The target is CadC, the putative ferredoxin component of the Rieske non-heme iron oxygenase complex CadABCD from Sphingomonadaceae. The sequence used here may be one domain of the protein.

Target sequence: MSISADDAASWHPITRSELIPEGEIFAATFGDREIAVYNVSGTFYATSNICTHAFALLSDGWLEDCVVECPLHNARFDVRDGAALASPAEGSLQCYPVRVADGVVEVSF

The binder is an 85-residue minibinder that starts as: SKSRLVIRLEYDGDLHLILRMTVTRRGNGYRLRYKLVAVLESGKRLRKESGVVRLSSEEEVREAVKEVFEMFREFIRLAIEEYRQ

The predicted pose of the binder on its target:
């Protein structure tokens, strides 16, 4: 797996880690990308913020453990890998690598 | 050691009004977390409110739950008013 240096340099700051408390979802926009960042028991994950079923924002929904629920139609996804967990959710959410650097949550894309 | 309540209402076949509330035991007390969301079938969010409250007893939890229900009633009224405009 040869990875270019550009992949390693594509980290984008979201916000300070303490501003996303446990169990919370933070919404960020980068151009045409809508990204949701989740704090699951101190571990951060990131996915597309657009629910695949209904175009609602996942950040307007509910996070319980590693499961996010869209505010419309109860679509649910595992935020760790984006997997749809039950109907009506289908497909999977795009996921983004996440890190915390000097207290700042960053996502790669 | 979590208790969860979800209420979802629909107005006019389009506007969804949701209350989600969780109560968690934390040491010698409790944490109540709530979220109120008003969202259209299109995915457009009209209104959202949330909060976290630390509480010391089951009686305080019951009082806080009642306050959240009253907040939801007013939230519904405001959301429907905004929707109709």
């Amino acid at each position: 797996m040869s990875i270019s240096a550009d992949d390693a340099a594509s980290w984008h700051p979201i916000t300070r880690s303490e501003l996303i408390p446990e169990g919370e979802i933070f919404a960020a926009t980068f151009g045409d990308r809508e990204i949701a960042v989740y704090n699951v028991s101190g571990t951060f994950y990131a996915t597309s913020n657009i629910c695949t079923h209904a175009f609602a924002l996942l950040s307007d929904g509910w996070l319980e453990d590693c499961v996010v629920e869209c505010p419309l139609h109860n679509a649910r996804f595992d935020v760790r890998d984006g997997a749809a967990l039950a109907s009506p959710a289908e497909g999977s959410l795009q996921c983004y690598p996440v890190r915390v650097a000097d207290g700042v949550v960053e996502v790669s894309f | 050691s979590k208790s969860r309540l979800v209420i979802r209402l629909e107005y006019d076949g389009d506007l969804h009004l949701i209350l989600r509330m969780t109560v968690t035991r934390r040491g010698n007390g409790y944490r109540l977390r709530y979220k109120l969301v008003a969202v259209l079938e299109s995915g457009k969010r009209l209104r959202k409110e949330s909060g976290v409250v630390r509480l010391s007893s089951e009686e305080e939890v019951r009082e806080a739950v009642k306050e959240v229900f009253e907040m939801f009633r007013e939230f519904i009224r405001l959301a429907i008013e905004e929707y109709r405009q």

The site covers the target's P21 to I25, F55, A56, S59 to D65, E69 and P71 to N74. It is acidic, with nonpolar side chains such as W62 and L72 among the charges. All structures and outcomes here are computed from models, and none is measured. Each mutant is made from, and compared with, the best design so far, called the incumbent. Mutated positions are always the binder's.

What does T to A at position 22 do to the starting design?

Prediction: Binding is stronger, and this mutant becomes the incumbent. T22, on the binder's second strand, has no steady contact with the target, whereas A22 packs against the target's W62. Elsewhere, binder R26 gains a salt bridge to target E22, binder R31 hydrogen-bonds to that residue's backbone, and binder R33 rests against target G23. The smaller, nonpolar side chain may let the sheet settle closer to the tryptophan.

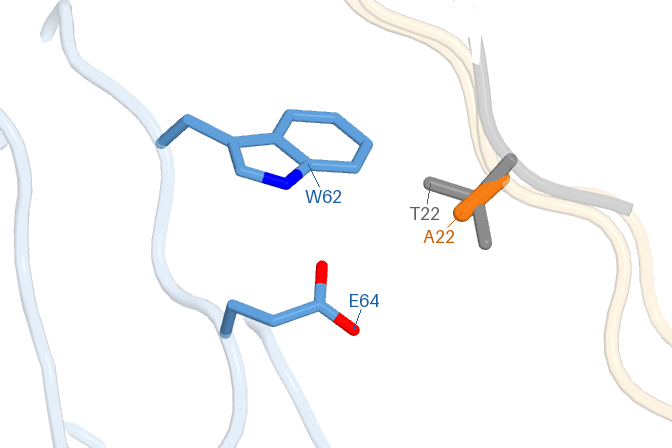
T to A at position 22 beside target W62 and E64, with the old side chain in gray, the new one in orange and target residues in blue. In every panel, a dashed line is a polar contact in that particular model; the text counts only contacts that most of the models share.

How does R to Y at position 31 fare?

Prediction: Binding is about the same, so the incumbent stays. R31, on the third strand, lies against target E22 and hydrogen-bonds to its backbone. The tyrosine makes no lasting contact, and binder R33 loses its salt bridge to target E24. These interactions appear to be dispensable.

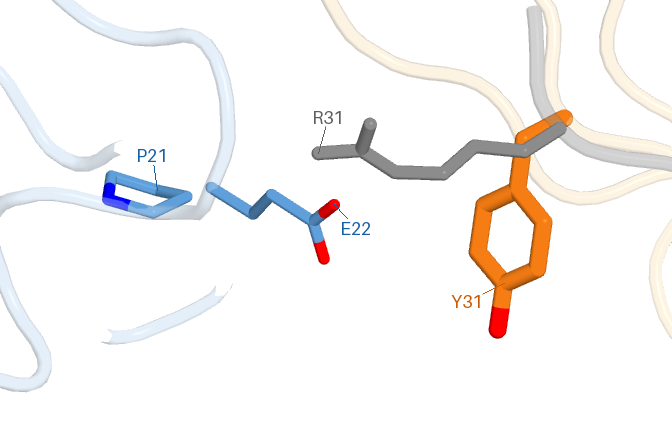
R to Y at position 31, with target P21 and E22.

What about H to N at position 16?

Prediction: Affinity is expected to change little, and the mutation is not kept. Both side chains pack against target L72 from the second strand, so that contact evidently does not need a ring. The salt bridge from binder R33 to target E24 disappears here too, again at no clear cost.

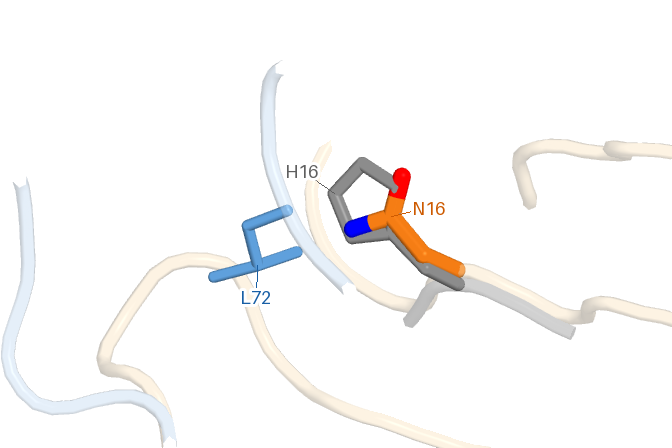
H to N at position 16, with target L72.

What follows from Y to P at position 34?

Prediction: The mutation is expected to hurt binding and is dropped. Y34 only grazes target W62, and the proline has no steady contact, but the interface shifts around it. Binder R8 and I18 move onto W62 while binder A22 leaves it. Binder R20 trades target E69 for E64, and binder R31 loses its hydrogen bond to the backbone of target E22. Proline lacks the amide hydrogen used in strand pairing, so it probably distorts the third strand.

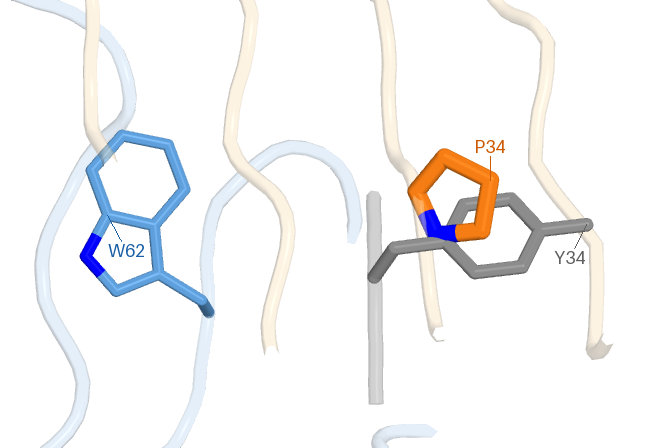
Y to P at position 34, with target W62.

What happens when R to A at position 8 is combined with M to I at position 21?

Prediction: Binding is essentially unchanged, and neither mutation is carried forward. R8, on the first strand, forms a salt bridge with target E69 and hydrogen-bonds to target N74 and the backbone of P71. Alanine gives all of that up, while position 21 only brushes target W62 with either residue. The contacts do not explain why the loss costs so little.

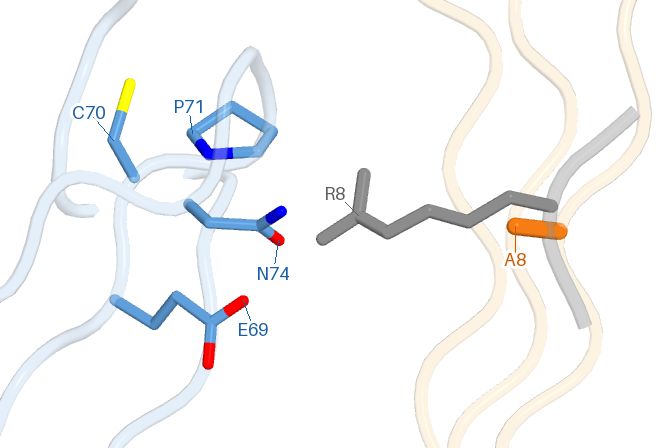
R to A at position 8, with target E69, C70, P71 and N74.

And V to K at position 6, together with T to E at position 24?

Prediction: The pair is expected to enhance affinity, and both mutations join A22 in the new incumbent. V6, on the first strand, has no steady target contact. The longer, positive K6 forms a salt bridge with target E69 and a hydrogen bond with target N74. Position 24 stays off the target before and after, and binder R33 gains a salt bridge to target E64. The lysine suits this acidic patch, but the mutations arrive together, so neither can take the credit alone.

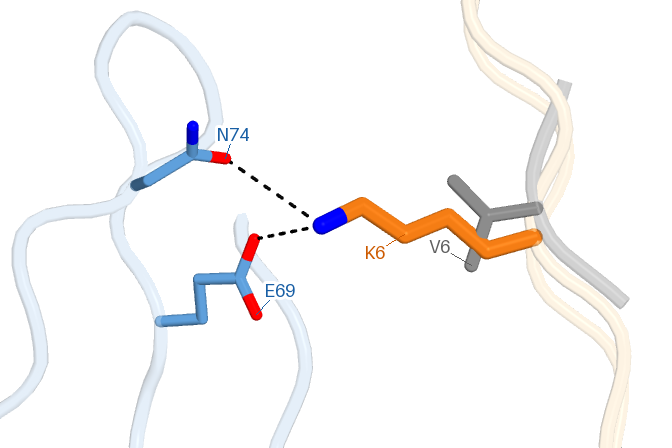
V to K at position 6, with target E69 and N74.

Does R to S at position 4 alter binding?

Prediction: Not appreciably, and R4 stays. This first-strand arginine forms a salt bridge with target E64 in the starting design, but hardly reaches it in the incumbent. Serine makes no steady contact, so little is lost.

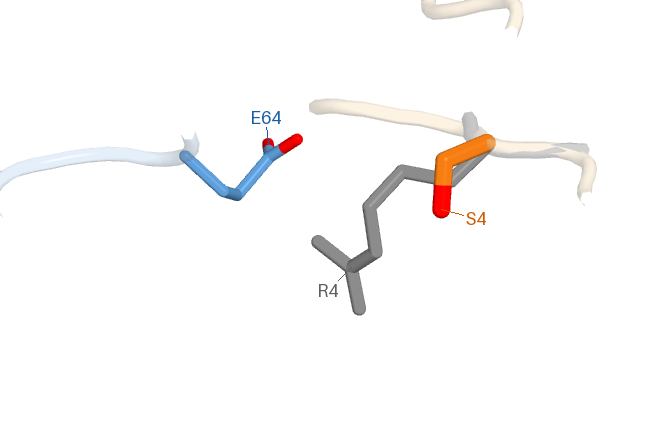
R to S at position 4, with target E64.

What comes of V to I at position 39 with E to R at position 41?

Prediction: Binding stays level, and the incumbent stands. V39, on the third strand, packs against target L72, and isoleucine extends the contact to target P71. In the following loop, E41 skims target L72 and H73, while arginine skims only L72. Binder V52 also comes to rest on target P21. The added nonpolar contact brings no evident gain in this pairing.

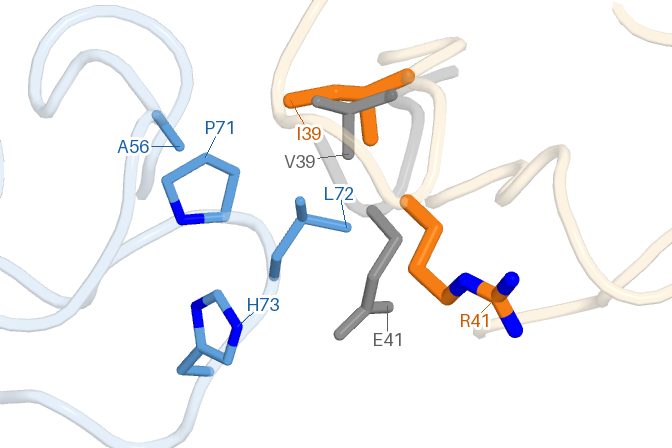
V to I at position 39 and E to R at position 41, with target A56, P71, L72 and H73.

How about R to E at position 8 with V to L at position 39?

Prediction: The pair is expected neither to help nor to hurt, and is set aside. Glutamate loses the hydrogen bond from R8 to target N74, while leucine reaches target P71 as well as L72, just as isoleucine does. Position 8 has now accepted both removal and reversal of its charge, which suggests that it is peripheral.

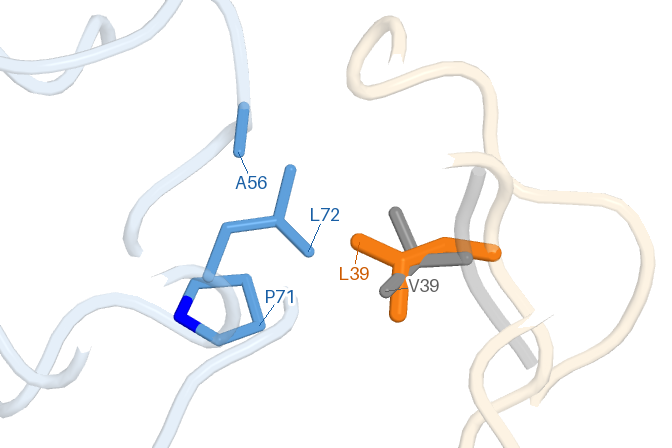
V to L at position 39, with target A56, P71 and L72.

What is the effect of K to R at position 44 with S to H at position 50?

Prediction: Affinity is much as before, so neither is adopted. Position 44, in a loop, has no steady target contact with either basic residue. S50, on the fourth strand, has none either, and histidine only just reaches target E24. Both positions seem to lie outside the main interface.

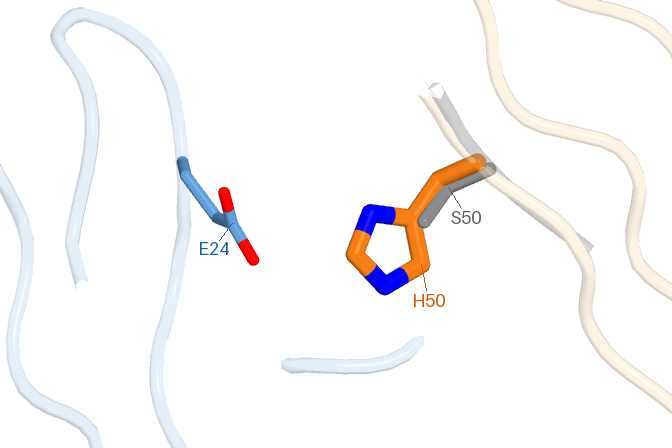
S to H at position 50, with target E24.

Where does R to W at position 33, paired with V to E at position 39, lead?

Prediction: Binding is far weaker, and the mutant is discarded. In the incumbent, R33 reaches from the third strand to hydrogen-bond with the backbone of target G23 and L63, pack against G23 and W62, and form a salt bridge with E64. V39 rests on target L72. The model cannot place the mutant on the target with confidence, so its contacts are unknown. Tryptophan cannot reproduce arginine's polar network, and glutamate would put a charge against a leucine. Either or both could be responsible.

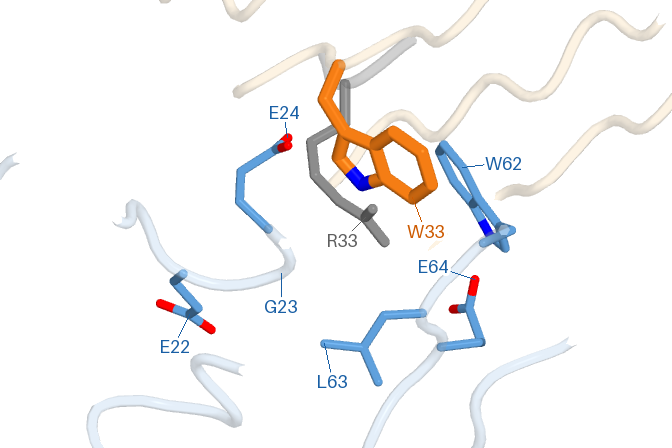
R to W at position 33, with the mutant laid onto the earlier design's pose beside target E22, G23, E24, W62, L63 and E64.

What does V to Q at position 37 bring?

Prediction: This mutation is expected to reduce affinity sharply, and V37 is retained. Both residues pack against target D60 from the third strand. With glutamine, however, binder I18 loses its contact with target P71, and binder K48 loses its hydrogen bond to the backbone of target S59. The longer, polar side chain may not fit this space and may push neighboring contacts apart.

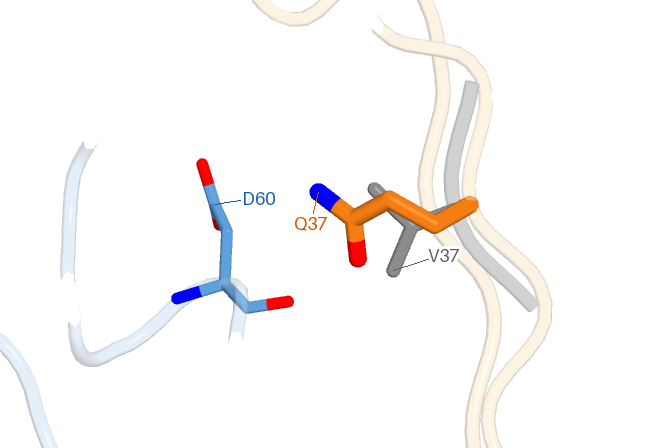
V to Q at position 37, with target D60.

What if Y to F at position 34 accompanies K to E at position 35?

Prediction: Binding is much weaker, and the incumbent remains. Phenylalanine grazes target W62 as tyrosine does. K35 hydrogen-bonds to the backbone of target S59 and G61 and packs against W62, and glutamate keeps only the packing. Contacts also vanish between binder K2 and target D65, binder R31 and target E22, and binder V37 and target D60. The charge reversal is the likelier cause, since glutamate cannot donate hydrogen bonds to backbone carbonyls and faces an acidic surface, though it is not tested alone.

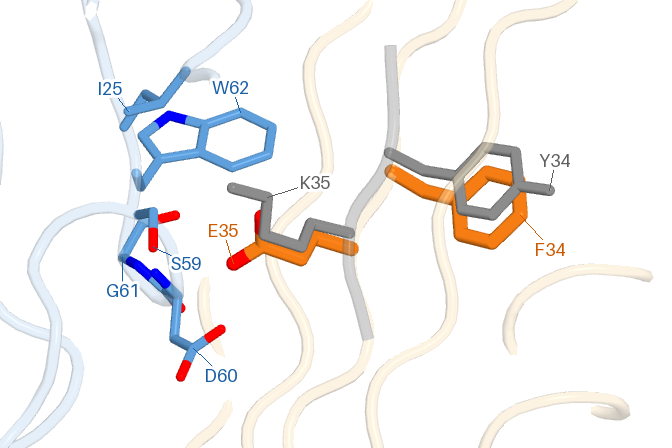
K to E at position 35 and Y to F at position 34, with target I25, S59, D60, G61 and W62.

How does the design respond to E to T at position 41?

Prediction: Binding holds about steady, and E41 stays. The glutamate lightly touches target L72 and H73, and threonine touches only L72, just as lightly. Together with the earlier arginine, this suggests that the loop position has little preference for charge.

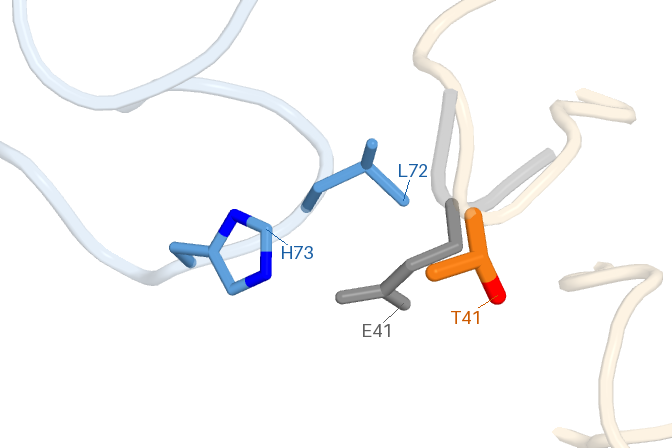
E to T at position 41, with target L72 and H73.

What results from R to M at position 33 with K to T at position 48?

Prediction: The pair is expected to hurt binding badly and is rejected. Methionine packs against target G23, E24 and W62, but lacks arginine's backbone hydrogen bonds and its salt bridge to target E64. On the fourth strand, K48 hydrogen-bonds to the backbone of target S59 and both packs and pairs its charge with D60, which threonine scarcely reaches. Binder K35 gains packing on D60, and binder K2 loses its salt bridge to target D65. Packing apparently cannot replace the lost polar contacts, though the cost cannot be divided between the mutations.

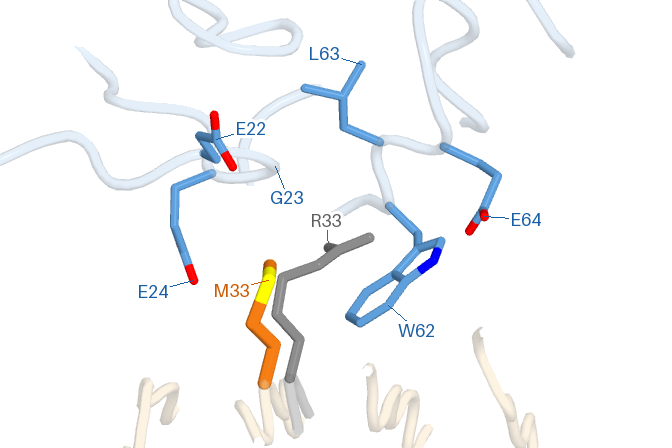
R to M at position 33, with target E22, G23, E24, W62, L63 and E64.

What does R to N at position 20 change?

Prediction: Affinity is expected to be similar, and the mutation is not taken up. R20, on the second strand, packs against target W62 and forms a salt bridge with target E69. Asparagine keeps only the packing. The bridge may be redundant because binder K6 also pairs with E69 in the incumbent.

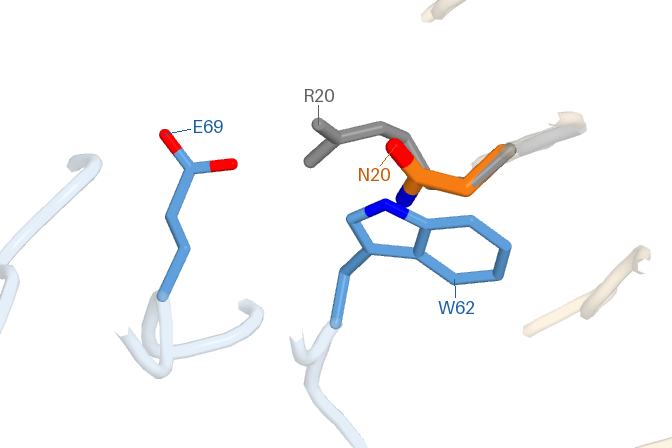
R to N at position 20, with target W62 and E69.

The best design overall carries T to A at position 22, V to K at position 6 and T to E at position 24. Its predicted binding is far stronger than that of the starting design, and its interface is modelled with confidence.

Final sequence: SKSRLKIRLEYDGDLHLILRMAVERRGNGYRLRYKLVAVLESGKRLRKESGVVRLSSEEEVREAVKEVFEMFREFIRLAIEEYRQ

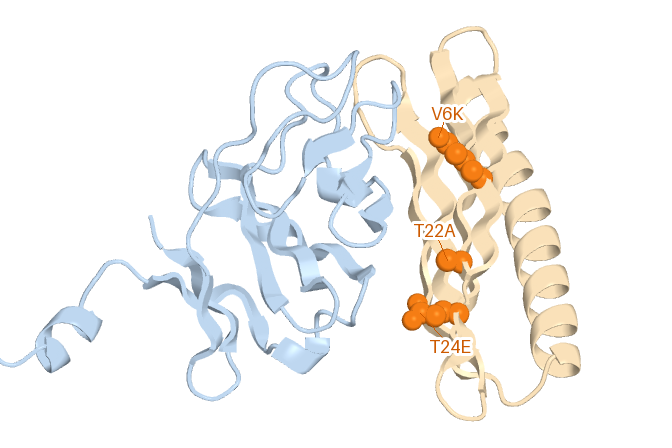
The whole final complex, with the target in pale blue, the binder in pale orange and side chains that differ from the start as orange spheres.

So what does this target want from a binder?

The predictions favor a sheet that presents long, basic side chains to the target's acidic residues and exposed backbone. Binder R33 reaches target G23, L63 and E64, binder K35 reaches S59 and G61, and binder K48 reaches S59 and D60. Mutants that replace these residues have far weaker predicted binding, although each carries a second mutation. Binder K6, facing target E69 and N74, is also favored, in combination with binder E24.

Between the charges, the predictions favor compact nonpolar residues: binder A22 against target W62 and binder V37 against target D60. Valine, isoleucine or leucine all serve at position 39, against target L72. Binder positions 4, 8, 16, 20, 21, 31, 41, 44 and 50 tolerate the substitutions tried, so a visible salt bridge or hydrogen bond is not always an important one. The predictions argue against proline at position 34 and glutamine at 37, and, with less certainty about the individual cause, against glutamate at 35 or 39 and loss of the positive charge at 33 or 48.